# Fitting a Two-Helix Minibinder to an F-box Associated Domain

A phenylalanine, set between two glycines in a strand, marked the centre of the binding site on an F-box associated domain-containing protein from Brassica carinata. The starting binder was a 64-residue miniprotein that laid two helices across this site.

Target sequence: MATHGFGFDDLSGDYKVVKLVADGDGDHVLNASVYSLKSDSWRWMCDLSYEHKDCFSSGVTLNGAVHWVFTNQHQRVVLAFDLKTEEFREMSLPGEAEDCAHSYRNFIVGVLNGRLCVVNSCYEVHDDVWVMNEYGEASSWNRIRISLLYRSMKPLCSSKNGEEVLLELDGDMVLYNLRLMHRGIRDSCKAQ

Starting binder sequence: SMSSSEQFIQFYSQMYQVIVDHVASSSSSSDDDDDSGDGDSDSDERRAELMAIILRVLRSMMRR

Predicted complex (target, then binder):
Amino acid sequence: MATHGFGFDDLSGDYKVVKLVADGDGDHVLNASVYSLKSDSWRWMCDLSYEHKDCFSSGVTLNGAVHWVFTNQHQRVVLAFDLKTEEFREMSLPGEAEDCAHSYRNFIVGVLNGRLCVVNSCYEVHDDVWVMNEYGEASSWNRIRISLLYRSMKPLCSSKNGEEVLLELDGDMVLYNLRLMHRGIRDSCKAQ
Amino acid sequence: SMSSSEQFIQFYSQMYQVIVDHVASSSSSSDDDDDSGDGDSDSDERRAELMAIILRVLRSMMRR
Repeated sequence: MATHGFGFDDLSGDYKVVKLVADGDGDHVLNASVYSLKSDSWRWMCDLSYEHKDCFSSGVTLNGAVHWVFTNQHQRVVLAFDLKTEEFREMSLPGEAEDCAHSYRNFIVGVLNGRLCVVNSCYEVHDDVWVMNEYGEASSWNRIRISLLYRSMKPLCSSKNGEEVLLELDGDMVLYNLRLMHRGIRDSCKAQ
Repeated sequence: SMSSSEQFIQFYSQMYQVIVDHVASSSSSSDDDDDSGDGDSDSDERRAELMAIILRVLRSMMRR
């Protein structure tokens, strides 16, 4: 299985696709390659050691890097690929200690109000949207507790002004207003 | 938990937004005033540029 990320490297003036391909054996290997639009060619970059059985959400681009959530052995991490340097790095994931029995949950990465976010679903307890208020600072993660009745949430995209986010809730698309998230949320999706 | 169709839509949405933001930024930066009232043609050219980039990216993904 494969996942992709897309971005623009403003240093070289180049659009790039990052592709991570899961090896199907027990080694938990992701093959990383990059496509350059300028050269119209793929380059192999490296192999990464991450678990990949759960989900292959598209990577999200922010601050010149593409981001995913993966599991490294026992820990979930945010994996970032810098489009300029073409290097991978890990960032700490928030709220790890709160959700003890969540081995089947997918963590979904997104961007809200120009900030990196991660949705963390805890079965029958709560769903949290963690927002990194200061990019790259693990201490800047803040939690937004979602009290709506749903089993899963996937952030899809946000409005240009960053006041609204399109979410997939239990297979339905919902336009969610971040300014009104304590109340007055719009439940405009229909899955009927 | 995500189907192949949902993964593609998510990727396409990201790609579209990145390209739109860059194309719009480039147009704003180049701010020349000798475009004397052919705004429909400029809009068509920007749309064609965006579509050309999208198509090249999609073709690259099919080639592996």

These structures and outcomes all came from computation, not from experiment.

In the starting model, that central residue, the target's Phe6, was surrounded by the binder's Phe11, Met15, Val18 and Ile19 from helix 1 and Val57 from helix 2. Helix 1 also reached the target's loop at Phe56 to Ser58, while helix 2 ran past the target's Leu37, Asp40 and Trp42. Each mutant carried two swaps in the binder and was compared with the running best, initially the starting design.

## 1. E6Q and M15F

When E6Q and M15F were modeled, the complex was predicted to be greatly destabilized. The binder's Glu6, in helix 1, had made no lasting contact, whereas its Met15 had rested on the target's Phe6. No reliable bound arrangement emerged for the mutant. A rigid ring may have fitted poorly where flexible methionine had lain, although the loss of charge at position 6 could also have mattered. Neither swap was kept.

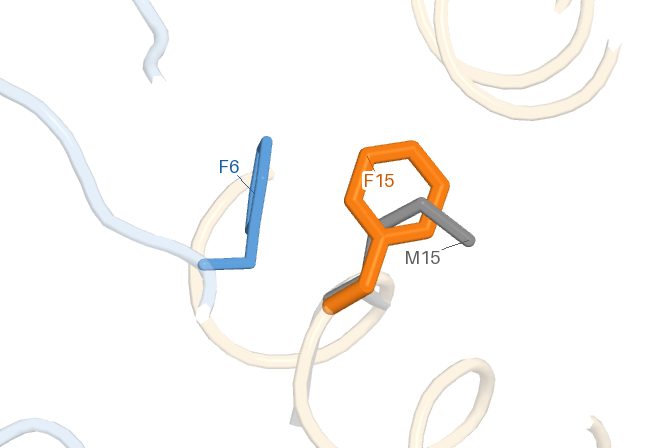
The M15F swap beside the target's Phe6, with the old side chain in gray, the new one in orange and target residues in blue. The close-ups each come from a single predicted structure, whose polar contacts are dashed; the discussion ignores those that don't recur across predictions.

## 2. I53V and R64K

For I53V with R64K, the predicted consequence was that binding worsened. Valine at position 53 of helix 2 preserved isoleucine's contact with the target's Tyr15 and also touched its Leu37. At the binder's C-terminus, Arg64 had hydrogen-bonded through its backbone to the target's Lys19, but Lys64 found no stable partner. Either that lost bond or valine's smaller nonpolar surface could have explained the decline. The starting design remained the running best.

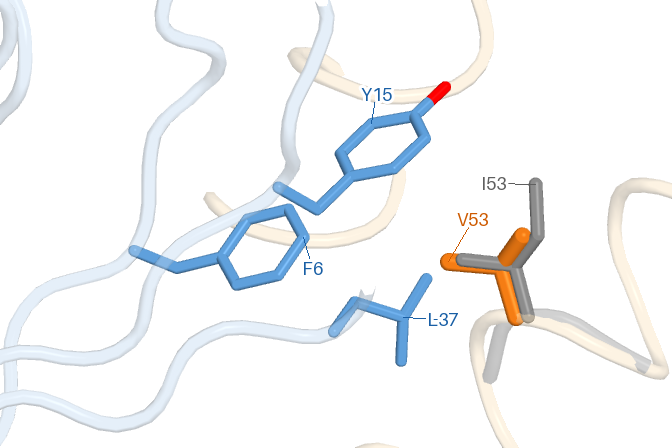
The I53V swap with the target's Phe6, Tyr15 and Leu37.

## 3. M15A and H22P

The computed verdict on M15A with H22P was a large loss. The binder's Met15 had covered the target's Phe6, and His22, farther along helix 1, had lain against the target's Phe8 and Tyr15. The mutant could not be placed with confidence. Alanine offered less packing surface, and proline, which lacks a backbone amide hydrogen, may have distorted the helix. Both swaps were discarded.

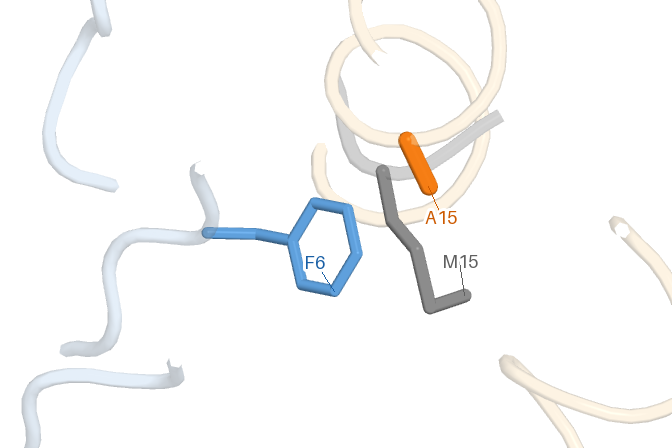
The M15A swap beside the target's Phe6.

## 4. M2Q and E6H

Once M2Q and E6H were introduced, the predicted interaction persisted essentially unaltered. Gln2, in the binder's N-terminal loop, gave up methionine's contact with the target's Ser57, and His6 stayed as unengaged as the glutamate before it. Elsewhere, the binder's Gln10 stopped packing against the target's Ser58, and its Arg64 lay near the like charge of the target's Lys19. The small net effect suggested that the N-terminal contact contributed little. The running best did not change.

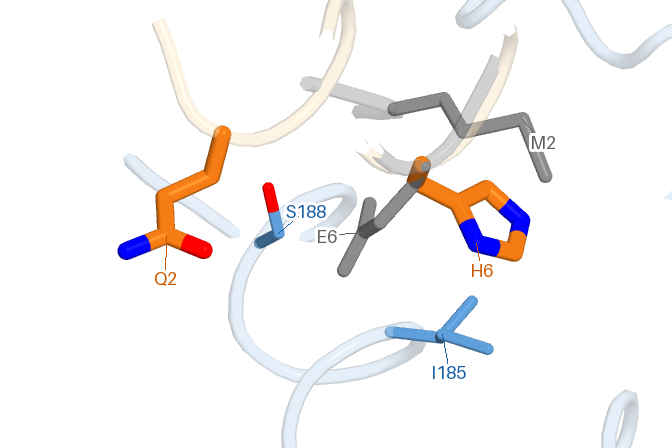
The M2Q and E6H swaps, with the old binder superimposed on the new pose and the target's Ile185 and Ser188 drawn.

## 5. M61F and R64L

Predicted affinity after M61F and R64L was sharply reduced. The binder's Met61, near the end of helix 2, had leaned on the target's His4, and its Arg64 had bonded to the target's Lys19. No dependable model of the new complex was obtained. Phenylalanine may have crowded the histidine, or leucine may have suited the charged surroundings poorly. Neither was carried forward.

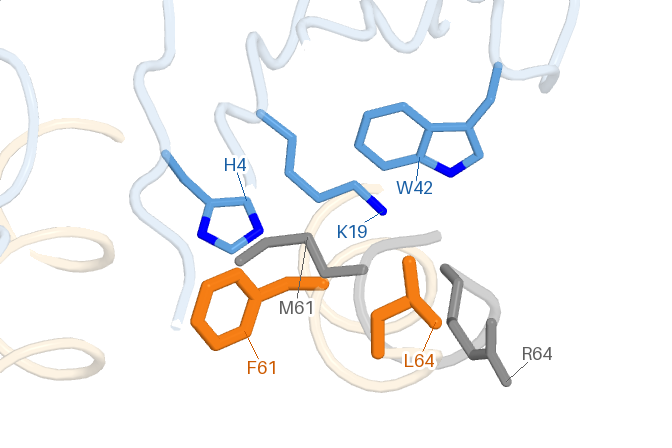
The M61F and R64L swaps with the target's His4, Lys19 and Trp42.

## 6. Q7R and R56K

Q7R with R56K was predicted to leave binding about the same. In helix 1, Arg7 lay against the target's Phe56 as glutamine had. In helix 2, Lys56 retained arginine's packing on the target's Leu37 and the hydrogen bond to its backbone, and added contact with the target's Asp40. Both positions apparently accepted another long side chain with a polar tip. With no clear gain, the starting design stood.

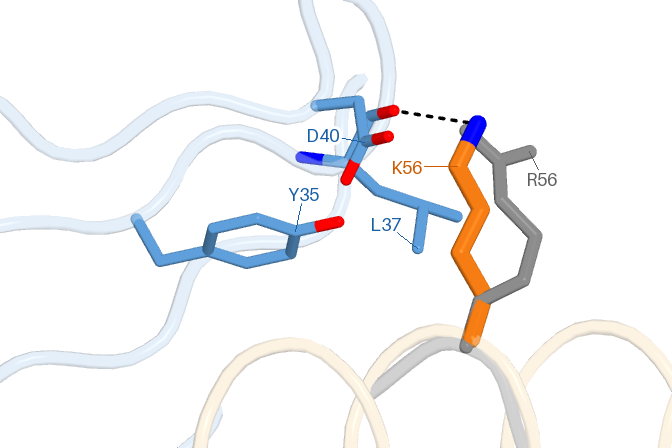
The R56K swap with the target's Tyr35, Leu37 and Asp40.

## 7. E6T and M61W

Modeling E6T and M61W gave a severely destabilized complex. The binder's Glu6 had no regular partner to lose, but its Met61 had packed against the target's His4. As in mutant 5, a design with an aromatic residue at position 61 had no trustworthy placement, which hinted at limited room there. Threonine, a weak helix former, might also have unsettled helix 1. The pair was dropped.

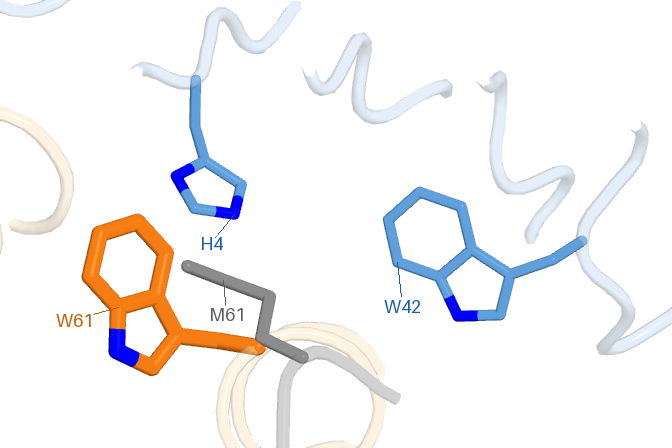
The M61W swap with the target's His4 and Trp42.

## 8. Q10K and S60Y

With Q10K and S60Y, computed binding worsened drastically. The binder's Gln10, in helix 1, had touched the target's Ser58 and hydrogen-bonded to its backbone. Ser60, in helix 2, had sat against the target's Tyr35 while its own backbone bonded to the target's Trp42. The mutant's position on the target was left uncertain. Tyrosine may have been too bulky for so close an approach, and lysine may not have reproduced the amide's bond. Neither swap survived.

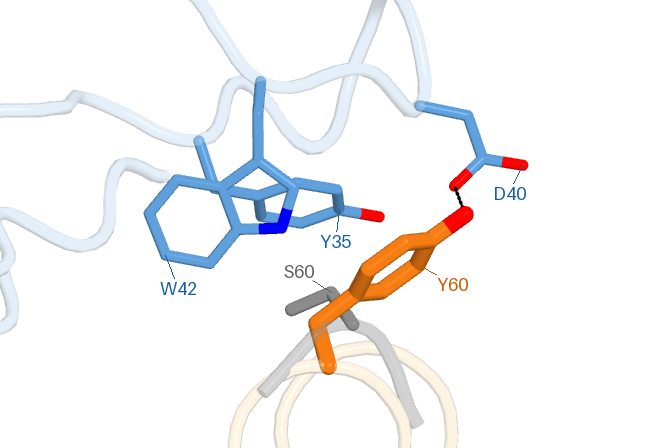
The S60Y swap with the target's Tyr35, Asp40 and Trp42.

## 9. E6Q and Q14Y

For E6Q with Q14Y, the predicted verdict was a heavy loss. The binder's Gln14, in helix 1, had only grazed the target's Gly59, Val60 and Thr61, and Glu6 had been free. The model could not settle on a complex, and such sparse contacts did not explain why. Tyrosine may have lacked space, but E6Q had also appeared in mutant 1 and could not be cleared. The running best was retained.

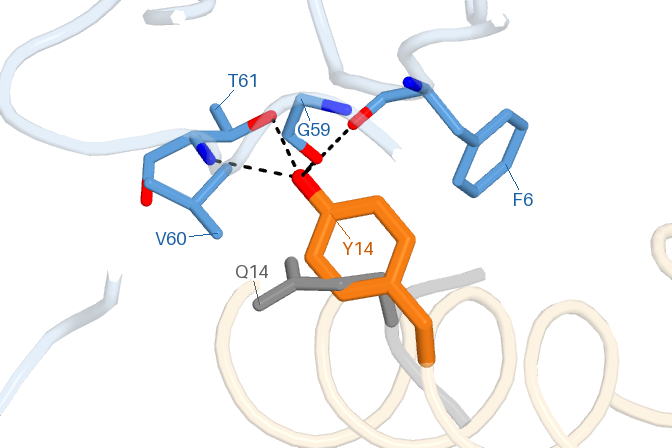
The Q14Y swap with the target's Phe6, Gly59, Val60 and Thr61.

## 10. F11E and R63Y

After F11E and R63Y were introduced, the modeled interaction weakened greatly. The binder's Phe11 had spread over the target's His4, Gly5 and Phe6, and Arg63, in helix 2, had formed a salt bridge with the target's Asp40. No credible binding mode remained. Glycine leaves a strand's backbone open to a flat ring, so glutamate probably put charge where nonpolar cover was needed, while tyrosine could not supply the salt bridge. Either could have been decisive, and both were rejected.

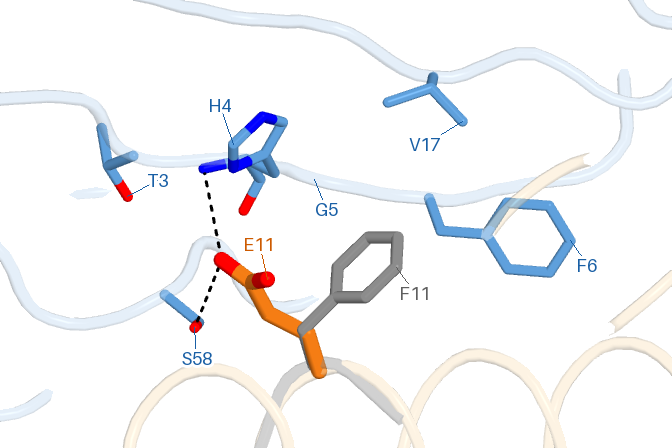
The F11E swap with the target's His4, Gly5, Phe6 and Val17.

## 11. H22W and I53M

Expected affinity after H22W and I53M was much reduced. The binder's His22 and Ile53 had both touched the target's Tyr15, one from each helix, and His22 had also met the target's Phe8. The prediction offered no convincing replacement for this arrangement. A larger ring and a longer chain converging on one tyrosine may have overfilled the space. The starting design was still the running best.

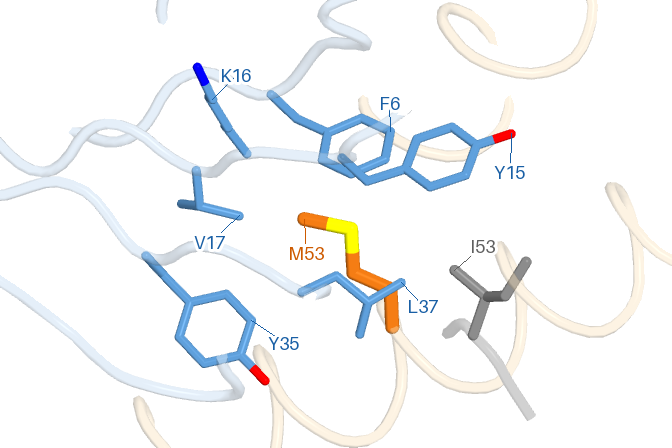
The I53M swap with the target's Phe6, Tyr15, Val17 and Leu37.

## 12. M15F and M61D

M15F with M61D was predicted to weaken binding severely. The two binder methionines had packed on the target's Phe6 and His4, respectively, and without them the binder could not be reliably positioned. Short, charged aspartate, like the rigid aromatics tried at position 61, may have been a poor substitute for a pliable nonpolar chain. M15F had already accompanied a large loss, however, so the cause remained ambiguous. Neither swap was adopted.

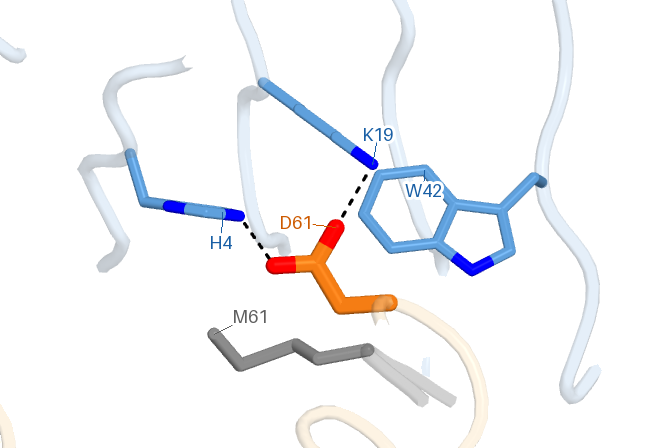
The M61D swap with the target's His4, Lys19 and Trp42.

## 13. H22E and R56K

When H22E and R56K were modeled, the complex was predicted to be stabilized. Glu22 kept histidine's contacts with the target's Phe8 and Tyr15, perhaps fitting there without proline's distortion or tryptophan's bulk. Lys56 again held the target's Leu37 and reached its Asp40, and the binder's Arg64 gained contact with the target's Trp42.

R56K had brought no gain alongside Q7R, which pointed toward H22E, but neither swap was tested alone, and the unchanged contacts at position 22 offered no explanation. Both were carried forward in the new running best.

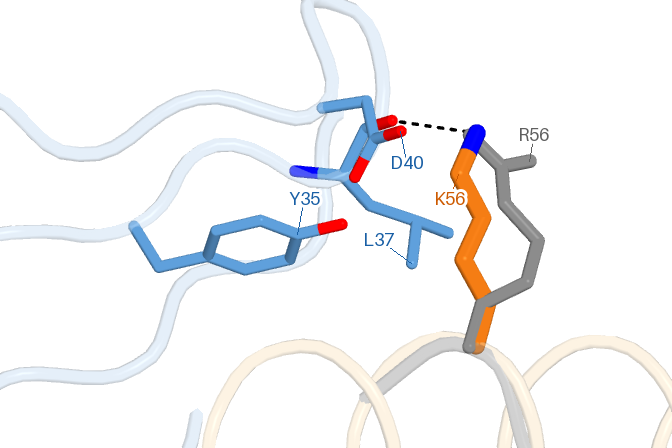
The R56K swap with the target's Tyr35, Leu37 and Asp40.

## 14. V18I and R64S

With V18I and R64S, predicted binding improved. In the running best, the binder's Val18 had touched the target's Phe6, Gly7 and Tyr15. Ile18 kept Phe6 and exchanged the others for the target's Thr61. One turn away, the binder's Gln14 now packed on Thr61 and hydrogen-bonded to the backbone of the target's Gly59.

Ser64 preserved arginine's contact with the target's Trp42 and also packed on and hydrogen-bonded to its Lys19. A small hydroxyl group plausibly suited that lysine better than the positive or purely nonpolar side chains tried there. The two contributions could not be separated, and both swaps joined the running best.

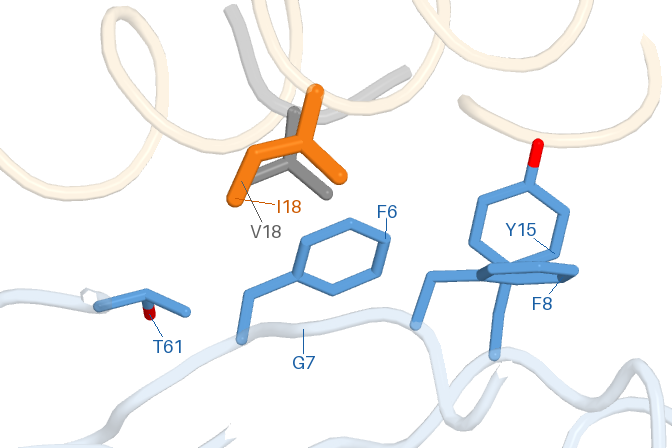
The V18I swap with the target's Phe6, Gly7, Phe8, Tyr15 and Thr61.

## 15. Q7Y and M15A

The computed verdict on Q7Y with M15A was a loss. The binder's Gln7 had packed on the target's Phe56 and bonded to its backbone. Tyr7 instead touched the target's Thr3, Ser57 and Ser58 and hydrogen-bonded to its His4. The binder's Ser1 picked up the target's Cys55, while its Lys56 lost the target's Asp40.

Ala15 still touched the target's Phe6, presumably covering less of it, and the new contacts evidently did not offset what was lost. That this complex held together hinted that proline had been the larger problem in mutant 3. Neither swap was kept.

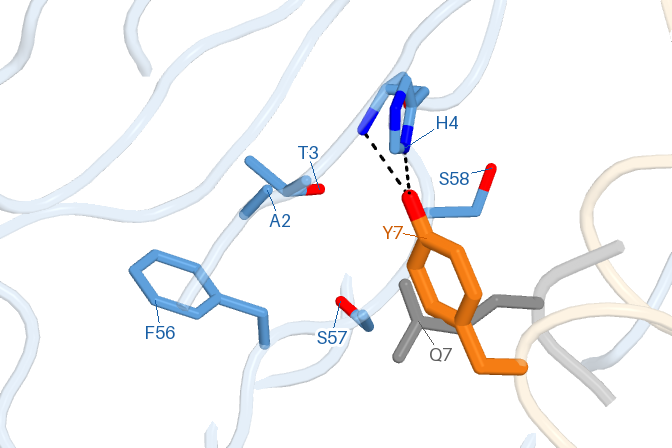
The Q7Y swap with the target's Thr3, His4, Phe56, Ser57 and Ser58.

## The resulting design

The best design overall was mutant 14, which carried V18I, H22E, R56K and R64S. Its interface was modeled with confidence, and it was predicted to bind better than the starting design.

Final binder sequence: SMSSSEQFIQFYSQMYQIIVDEVASSSSSSDDDDDSGDGDSDSDERRAELMAIILKVLRSMMRS

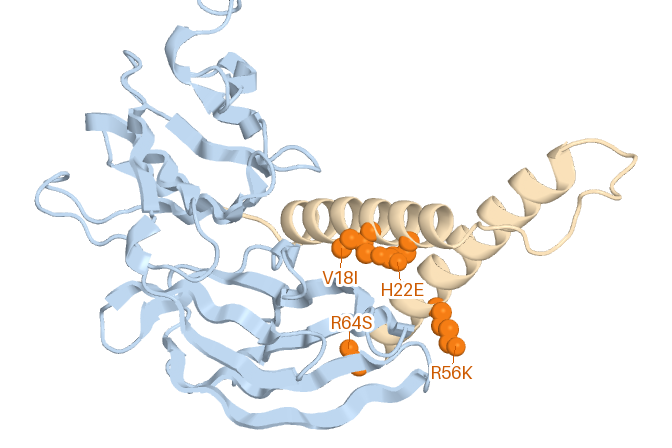
The whole final complex, with the target in pale blue, the binder in pale orange and the side chains that differ from the start as orange spheres.

## What the target wanted from a binder

The predictions favored a nonpolar cover for the target's Phe6, supplied by the binder's Phe11, Met15, Ile18, Ile19 and Val57. Beside it, they favored Ile53 against the target's Tyr15 and Leu37, flexible Met61 against its His4, and small Ser60 against its Tyr35.

Around this core, they favored polar side chains. The binder's glutamines at 7, 10 and 14 bonded to the target's backbone between Phe56 and Thr61, and Glu22 lay beside the target's Phe8 and Tyr15. The binder's Lys56 and Arg63 addressed the target's Leu37 backbone and Asp40, respectively, and small, neutral Ser64 met the target's Lys19.

The predictions disfavored new aromatic bulk at binder positions 14, 15, 22, 60 and 61, acidic residues at 11 and 61, and proline within helix 1. Because the swaps came in pairs, these cautions remained inferences. Both predicted gains came from modest changes that preserved the packing on the target's Phe6 and adjusted the contacts around it.